Engineer: The target is an alpha galactosidase C-terminal beta sandwich domain-containing protein from a Bryobacterales bacterium: MLIVAALLAALNSSASPCALAQWAMGRGEKPAVLDIAVMQVEERGAGPARLAWQDPDVEIWVRPLDDGETALMLVNRAKRPVSADVIWRELGLGEKRAILRVFDVLKRKNLGKVHGGFAHRLEAGSCALFRLEP

The starting design is a 93-residue minibinder: SRDERLLRQLERAFKTFNRAELEEALAMAQAFRKQNEASLAKAQAALANPKADPKYPLSPKIQKNVRENVAVYKRLIANFKRVERQIRKLLAQ

Predicted complex (target, then binder):
């Protein structure tokens, strides 16, 4: 056994990526411990999250934030890794050649200016959360 | 309490460990404790300067949530110190 299930899942305090992302989107219960970046996305919500795109494996949710920004959540519902294609125009986030600044909230990584969209790999049953700035 | 239950479960499991497993468990508990100490320091620094990032200053609501994080980090630090003591006691036998 992996040293008593990684010391009982680090004494039981980690929230899953999906629990954090859902809460930031105004959905689900508040996790016990939250990154400040996640708190800032949740607080800046300017309306409800909507399901902008789906297929059997992947859901893409968007939520308006203040100052014209957008929260983007990707959900892999499959039990295998998938690649989610995020395309601004298909999500109603601008024209085909729209440019958005993308911040990966859960990884705290600035992806910079992104043209048209991007692909993102999701592990089985995982989620990702991005903040999009025009 | 839930914490006491988890700590007793670990103590029972550690009594079945060989020395190499106890040393690995100790290193793991130390790493988690240090992780939480770093998180605590960052949270306390954020509370000491909530306007450090002028684009994203910490609101009163977020400061309250960060103080709740501080309480959780302190509790986890204390619990991992107890786990380390359990393991060190067994290694000393």
């Amino acid at each position: 056994m992996l040293i008593v299930a990684a010391l009982l899942a680090a004494l039981n305090s980690s929230a899953s990526p999906c629990a954090l992302a859902q809460w930031a989107m105004g959905r689900g219960e508040k996790p016990a411990v939250l990154d400040i970046a996640v708190m800032q996305v949740e607080e800046r919500g300017a309306g409800p999250a909507r399901l902008a795109w789906q297929d059997p494996d992947v859901e893409i949710w968007v939520r308006p934030l203040d100052d014209g920004e957008t929260a983007l959540m990707l959900v892999n519902r499959a039990k295998r890794p998938v690649s989610a294609d995020v395309i601004w125009r298909e999500l109603g986030l601008g024209e085909k050649r729209a440019i958005l600044r993308v911040f990966d909230v859960l990884k705290r990584k600035n992806l910079g200016k992104v043209h048209g969209g991007f692909a993102h790999r999701l592990e089985a049953g995982s989620c990702a959360l991005f903040r999009l700035e025009p | 309490s839930r914490d006491e239950r988890l700590l007793r479960q670990l103590e029972r499991a550690f009594k079945t460990f060989n020395r190499a497993e106890l040393e690995e468990a100790l290193a793991m508990a130390q790493a988690f404790r240090k992780q939480n100490e770093a998180s605590l320091a960052k949270a306390q620094a954020a509370l000491a300067n909530p306007k450090a990032d002028p684009k994203y200053p910490l609101s009163p609501k977020i400061q309250k949530n960060v103080r709740e994080n501080v309480a959780v980090y302190k509790r986890l630090i204390a619990n991992f110190k107890r786990v380390e003591r359990q393991i060190r006691k067994l290694l000393a036998q």

Where do they meet?

Analyst: All structures and effects here are computed predictions, not measurements. Binder helices 1 and 2 cover the target's greasy N-terminal stretch, from Ile3 to Leu11. Helix 3 reaches it too and, with the preceding loop, lies along a second target patch, from Lys30 to Glu43.

Engineer: With the start as our working design, how does binding shift, if at all, with E24W and L58F?

Analyst: It doesn't shift appreciably in the prediction. In helix 2, tryptophan rests on target Ile3 as glutamate does. In the loop, Phe58 meets target Ile36, which leucine only grazes, but the added bulk brings no evident benefit. Neither edit is kept.

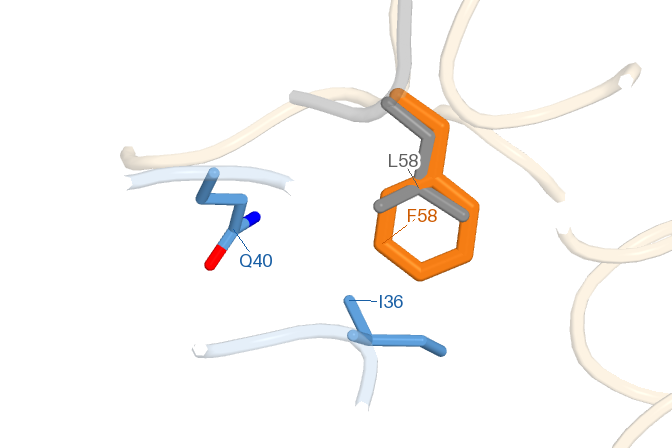
L58F beside target Ile36 and Gln40, with the old side chain gray, the new one orange and target residues blue. Throughout, dashed lines are the polar contacts of just the one model drawn; the discussion ignores those that don't recur across predictions.

Engineer: Would a variant with Y56E and K61H outcompete the working design?

Analyst: Plausibly not; they are predicted to be evenly matched. Binder loop position 56 loses its backbone hydrogen bond to target Gln40, and position 61 in helix 3 loses its salt bridge with target Glu42. Neither link seems essential, and the working design stays.

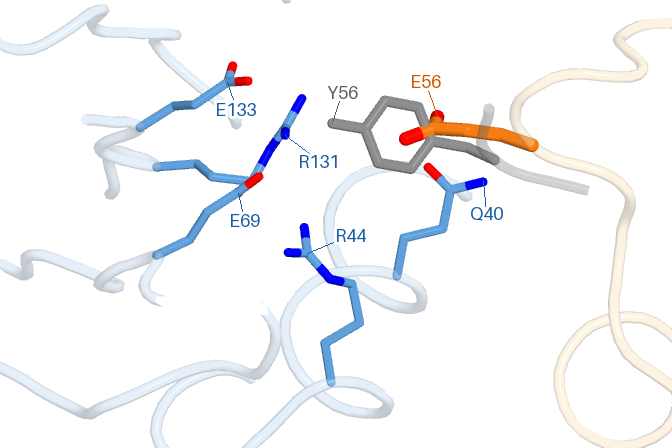
Y56E near target Gln40, Arg44 and Arg131.

Engineer: Do M28T and I62Y reduce binding?

Analyst: Yes, predicted binding falls sharply, so both are dropped. In helix 2, Met28 spans target Ile3, Ala6 and Leu7, whereas the shorter threonine meets Leu8. In helix 3, Tyr62 trades contact with target Gln40 for a hydrogen bond to Glu42. The binder shifts, rearranging helix 1's contacts. Either size change could be responsible.

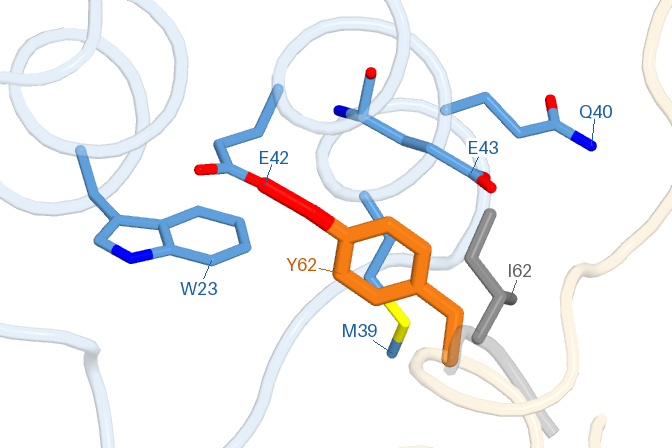
I62Y among target Met39, Gln40, Glu42 and Glu43.

Engineer: Do F32L and R75Q bring about stronger binding?

Analyst: No; computed binding roughly matches the working design, which stands. Leucine in helix 2 covers target Leu7 and Ala10 as phenylalanine does, suggesting that this contact needs no ring. In helix 3, Arg75 only brushes target Ser13, so glutamine has little to lose.

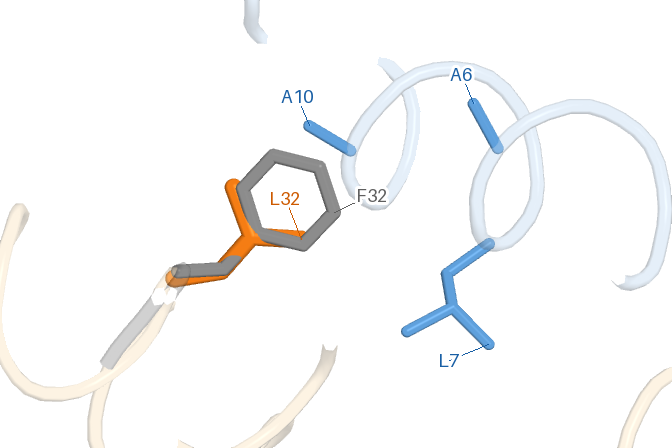
F32L beside target Ala6, Leu7 and Ala10.

Engineer: Can you tell me how binding shifts with R2M and E24I?

Analyst: It stays about level in the model, and neither is adopted. Met2 in helix 1 largely gives up arginine's contact with target Asn12. Binder Ile24 still lies on target Ile3, with no apparent reward for being greasier.

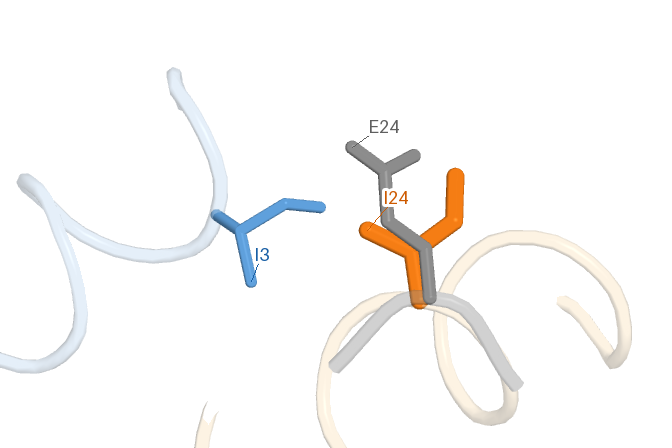
E24I beside target Ile3.

Engineer: Would Y73H with N79E outcompete the working design?

Analyst: Probably not; the predictions are about even, so nothing changes. In helix 3, histidine takes over tyrosine's contact with target Val33, and glutamate takes over asparagine's with target Leu11. A smaller ring and an added charge seem tolerated.

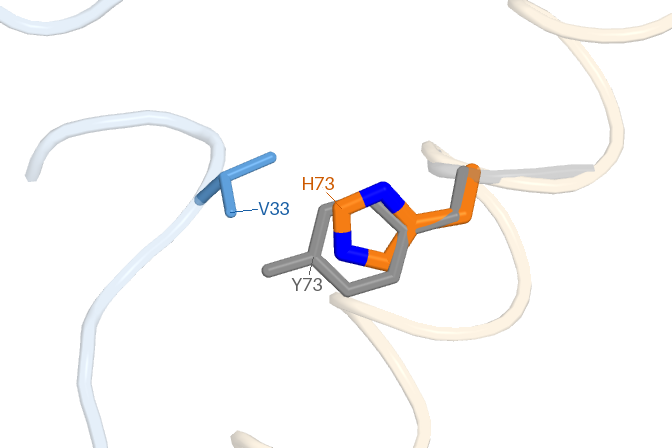
Y73H beside target Val33.

Engineer: Do L6S and F32Y reduce binding?

Analyst: No, modelled binding holds, though neither is kept. Ser6 in helix 1 swaps leucine's packing against target Leu8 and Leu11 for a hydrogen bond to Asn12, possibly an even trade. Binder Tyr32 keeps phenylalanine's place on target Leu7 and Ala10.

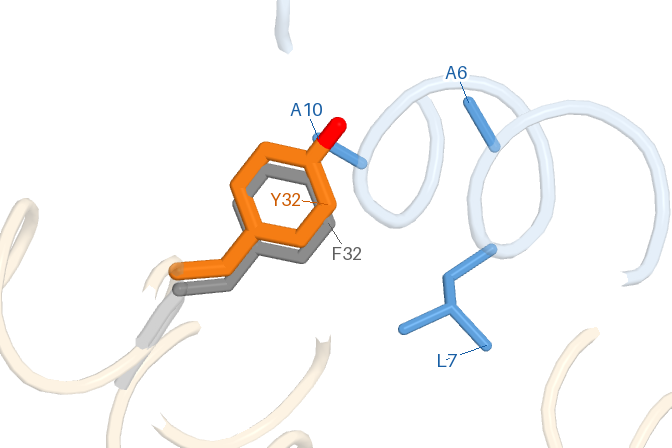
F32Y beside target Ala6, Leu7 and Ala10.

Engineer: Do E24T and I62L strengthen binding?

Analyst: No, predicted binding weakens, and the pair is discarded. Binder Thr24 still meets target Ile3, and binder Leu62 still meets target Met39, Gln40 and Glu43, although binder Met28 leaves target Leu7. The contacts give no clear cause. Since position 24 accepts other replacements, I suspect that isoleucine's shape matters at 62.

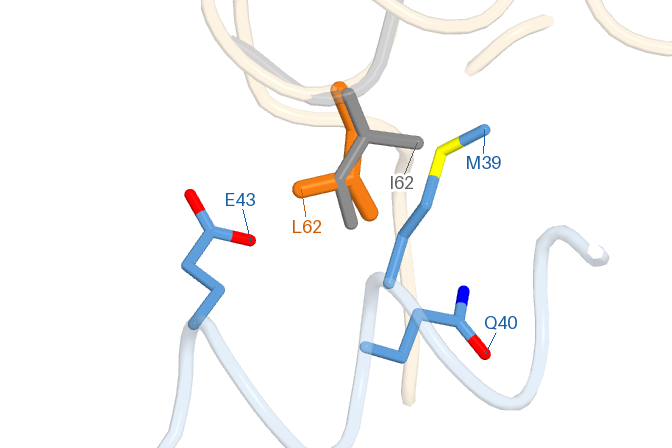
I62L among target Met39, Gln40 and Glu43.

Engineer: How does binding shift, if at all, with Y73F and L76H?

Analyst: It shifts upward in the prediction, and both helix 3 edits enter the working design. Phe73 stays on target Val33 without tyrosine's hydroxyl. Where Leu76 simply touches target Ser13, histidine's polar ring hydrogen-bonds to it and also reaches target Leu11. That may explain the gain, but this round doesn't separate the edits.

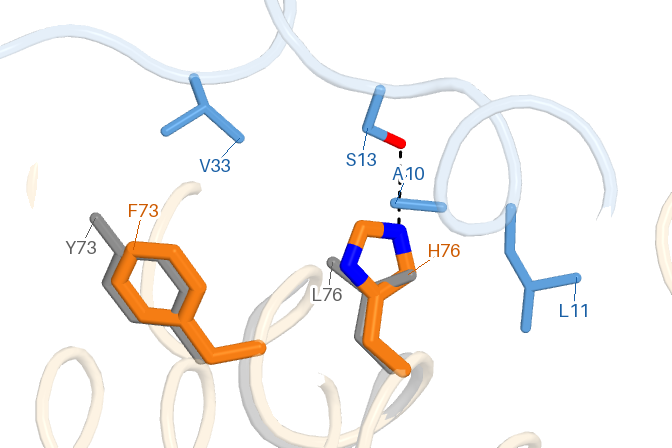
L76H and Y73F with target Leu11, Ser13 and Val33.

Engineer: Would adding S59Y and F80W outcompete this new working design?

Analyst: No, it is predicted to lose by a wide margin, so both go. In the binder's loop, Ser59 hydrogen-bonds to target Glu43, while tyrosine merely skims Gln40. In helix 3, Trp80 extends phenylalanine's contact with target Leu11 to Leu8 and Asn12. The binder moves, and its Tyr56 loses hydrogen bonds to target Gln40 and Arg131. Either replacement may be too bulky.

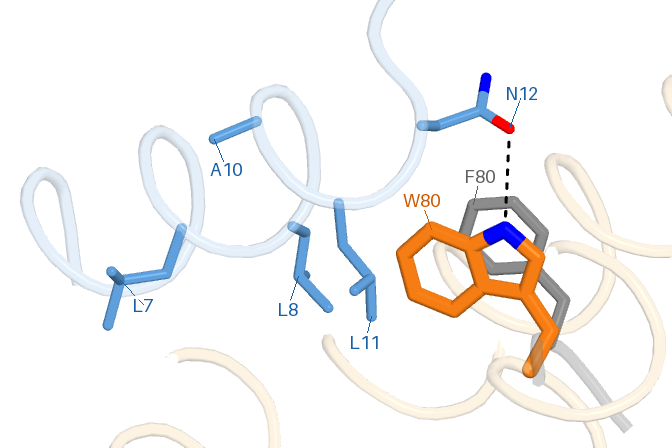
F80W near target Leu8, Leu11 and Asn12.

Engineer: Do E24L and A29S reduce binding?

Analyst: No, computed binding holds, and the working design stays. In helix 2, Leu24 inherits glutamate's contact with target Ile3, while position 29 hardly reaches target Leu7 as either alanine or serine.

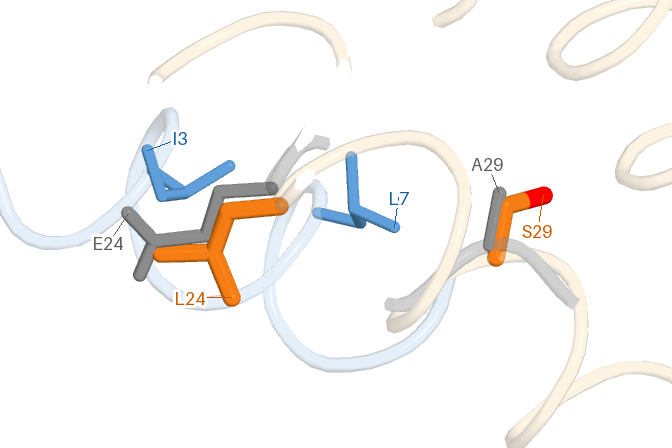
E24L and A29S beside target Ile3 and Leu7.

Engineer: Do L6E and F32Y bring about stronger binding?

Analyst: No; expected binding is about the same, so neither carries forward. In the working design, Leu6 and Phe32 now lack stable target contacts. Binder Glu6 touches target Leu8 and hydrogen-bonds to Asn12, and binder Tyr32 covers target Leu7 and Ala10. Why these additions bring no gain is unclear.

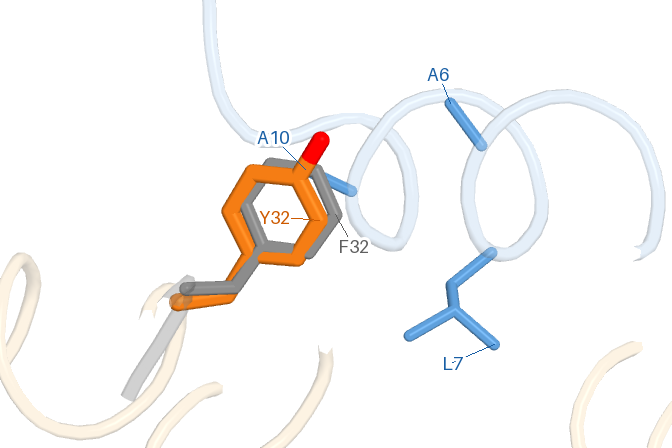
F32Y with target Ala6, Leu7 and Ala10.

Engineer: What shift, if any, comes with Q9E and E24A?

Analyst: None of note is predicted, and neither is kept. Glu9 in helix 1 settles against target Leu8, where glutamine now has no lasting contact, and the small binder Ala24 nearly lets go of target Ile3. The effects may be minor or may cancel.

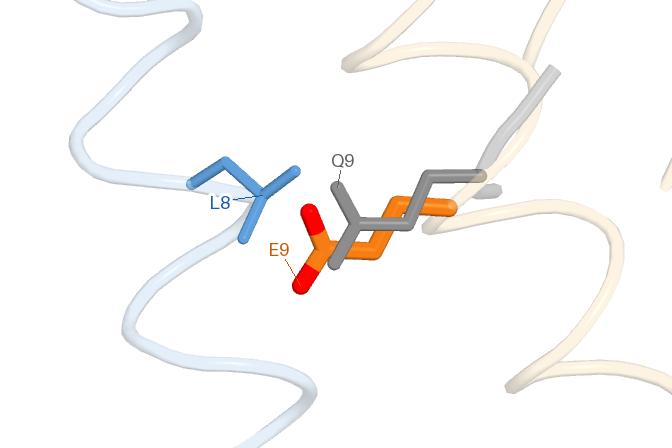
Q9E beside target Leu8.

Engineer: Would Y56K with N69Q outcompete the working design?

Analyst: No, the prediction has it losing, so we leave it behind. Binder Tyr56 hydrogen-bonds to target Gln40 and Arg131; lysine loses both bonds and puts a positive charge near that arginine. In helix 3, Gln69 keeps asparagine's bond to the target backbone at Leu34 and adds Ala32, but binder Val72 leaves target Val33. Repulsion is plausible, given that glutamate is tolerated at 56, though the longer glutamine may contribute.

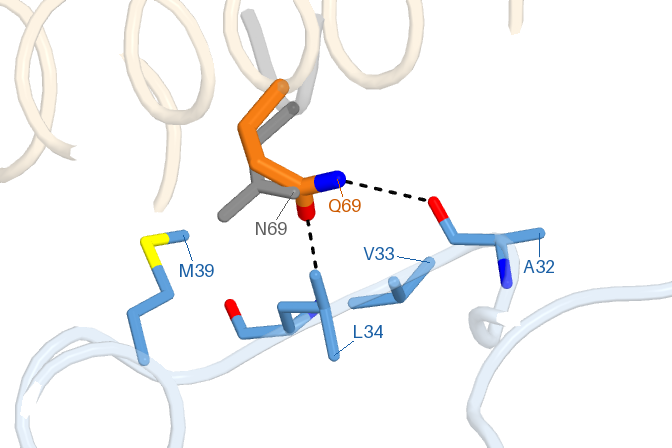
N69Q beside target Ala32, Val33 and Leu34.

Engineer: Do F17L and F32Y reduce binding?

Analyst: No, they increase predicted binding, and both join the working design. In the loop after helix 1, Phe17 touches target Ile3 and Val4, whereas leucine touches Met1 and Val4. Binder Tyr32, replacing a disengaged phenylalanine, lies against target Leu8, Ala9 and Asn12. Binder Arg2 gains a hydrogen bond to the backbone of target Ala10, while binder His76 leaves target Ser13. Since F32Y brings no gain alongside edits at position 6, the smaller Leu17 may permit a new fit, but its effect isn't isolated.

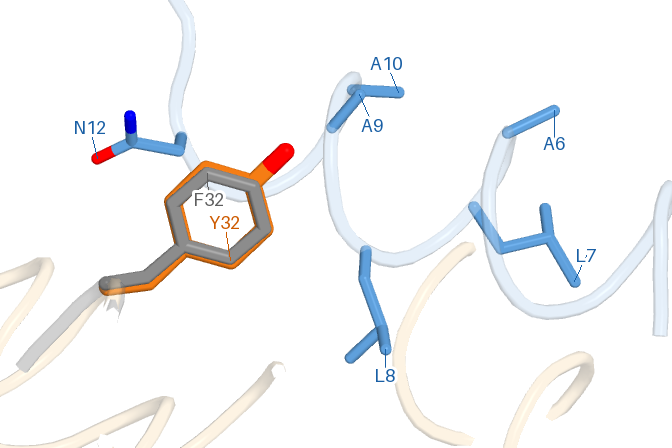
F32Y near target Leu8, Ala9 and Asn12.

Engineer: Do L7M and Q9I bring about stronger binding?

Analyst: No; modelled binding is on a par with the working design, which stands. In helix 1, methionine keeps leucine's contact with target Leu11, and isoleucine keeps glutamine's with target Leu7. Binder His76 gains a hydrogen bond to the backbone of target Leu11 as binder Asn79 leaves that residue.

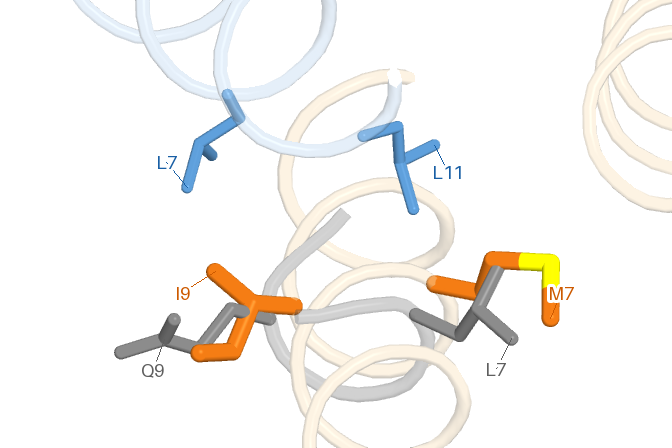
L7M and Q9I beside target Leu7 and Leu11.

Engineer: Which design comes out best overall?

Analyst: The one carrying F17L, F32Y, Y73F and L76H, predicted to bind far better than the start: SRDERLLRQLERAFKTLNRAELEEALAMAQAYRKQNEASLAKAQAALANPKADPKYPLSPKIQKNVRENVAVFKRHIANFKRVERQIRKLLAQ

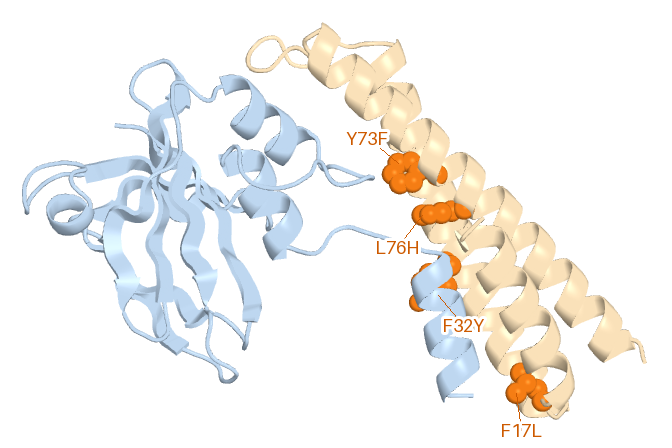
The final complex, with the target pale blue, the binder pale orange and side chains that differ from the start as orange spheres.

Engineer: So what does this target want from a binder?

Analyst: The predictions favor hydrophobic cover for its N-terminal stretch, supplied by binder Leu6, Leu10, Phe14, Met28 and Phe80. They favor Leu17 together with Tyr32, and Phe73 together with His76, whose polar ring ends up hydrogen-bonded to target Asn12.

At the second patch, the favored design sets nonpolar Ile62, Val66, Val72 and Phe73 against target Met39, Ile36 and Val33. Polar binder residues surround them: Ser59 bonds to target Glu43, Asn69 to the target backbone, and Asn65 and Glu68 to target Lys30. Several of these positions are never varied, so their importance is inferred from contacts alone.

Binder position 24 looks permissive in the earlier fit. The predictions disfavor variants that replace Ile62, shorten Met28, enlarge Ser59 and Phe80, or put a positive charge near target Arg131 while lengthening Asn69, though each warning rests on paired edits.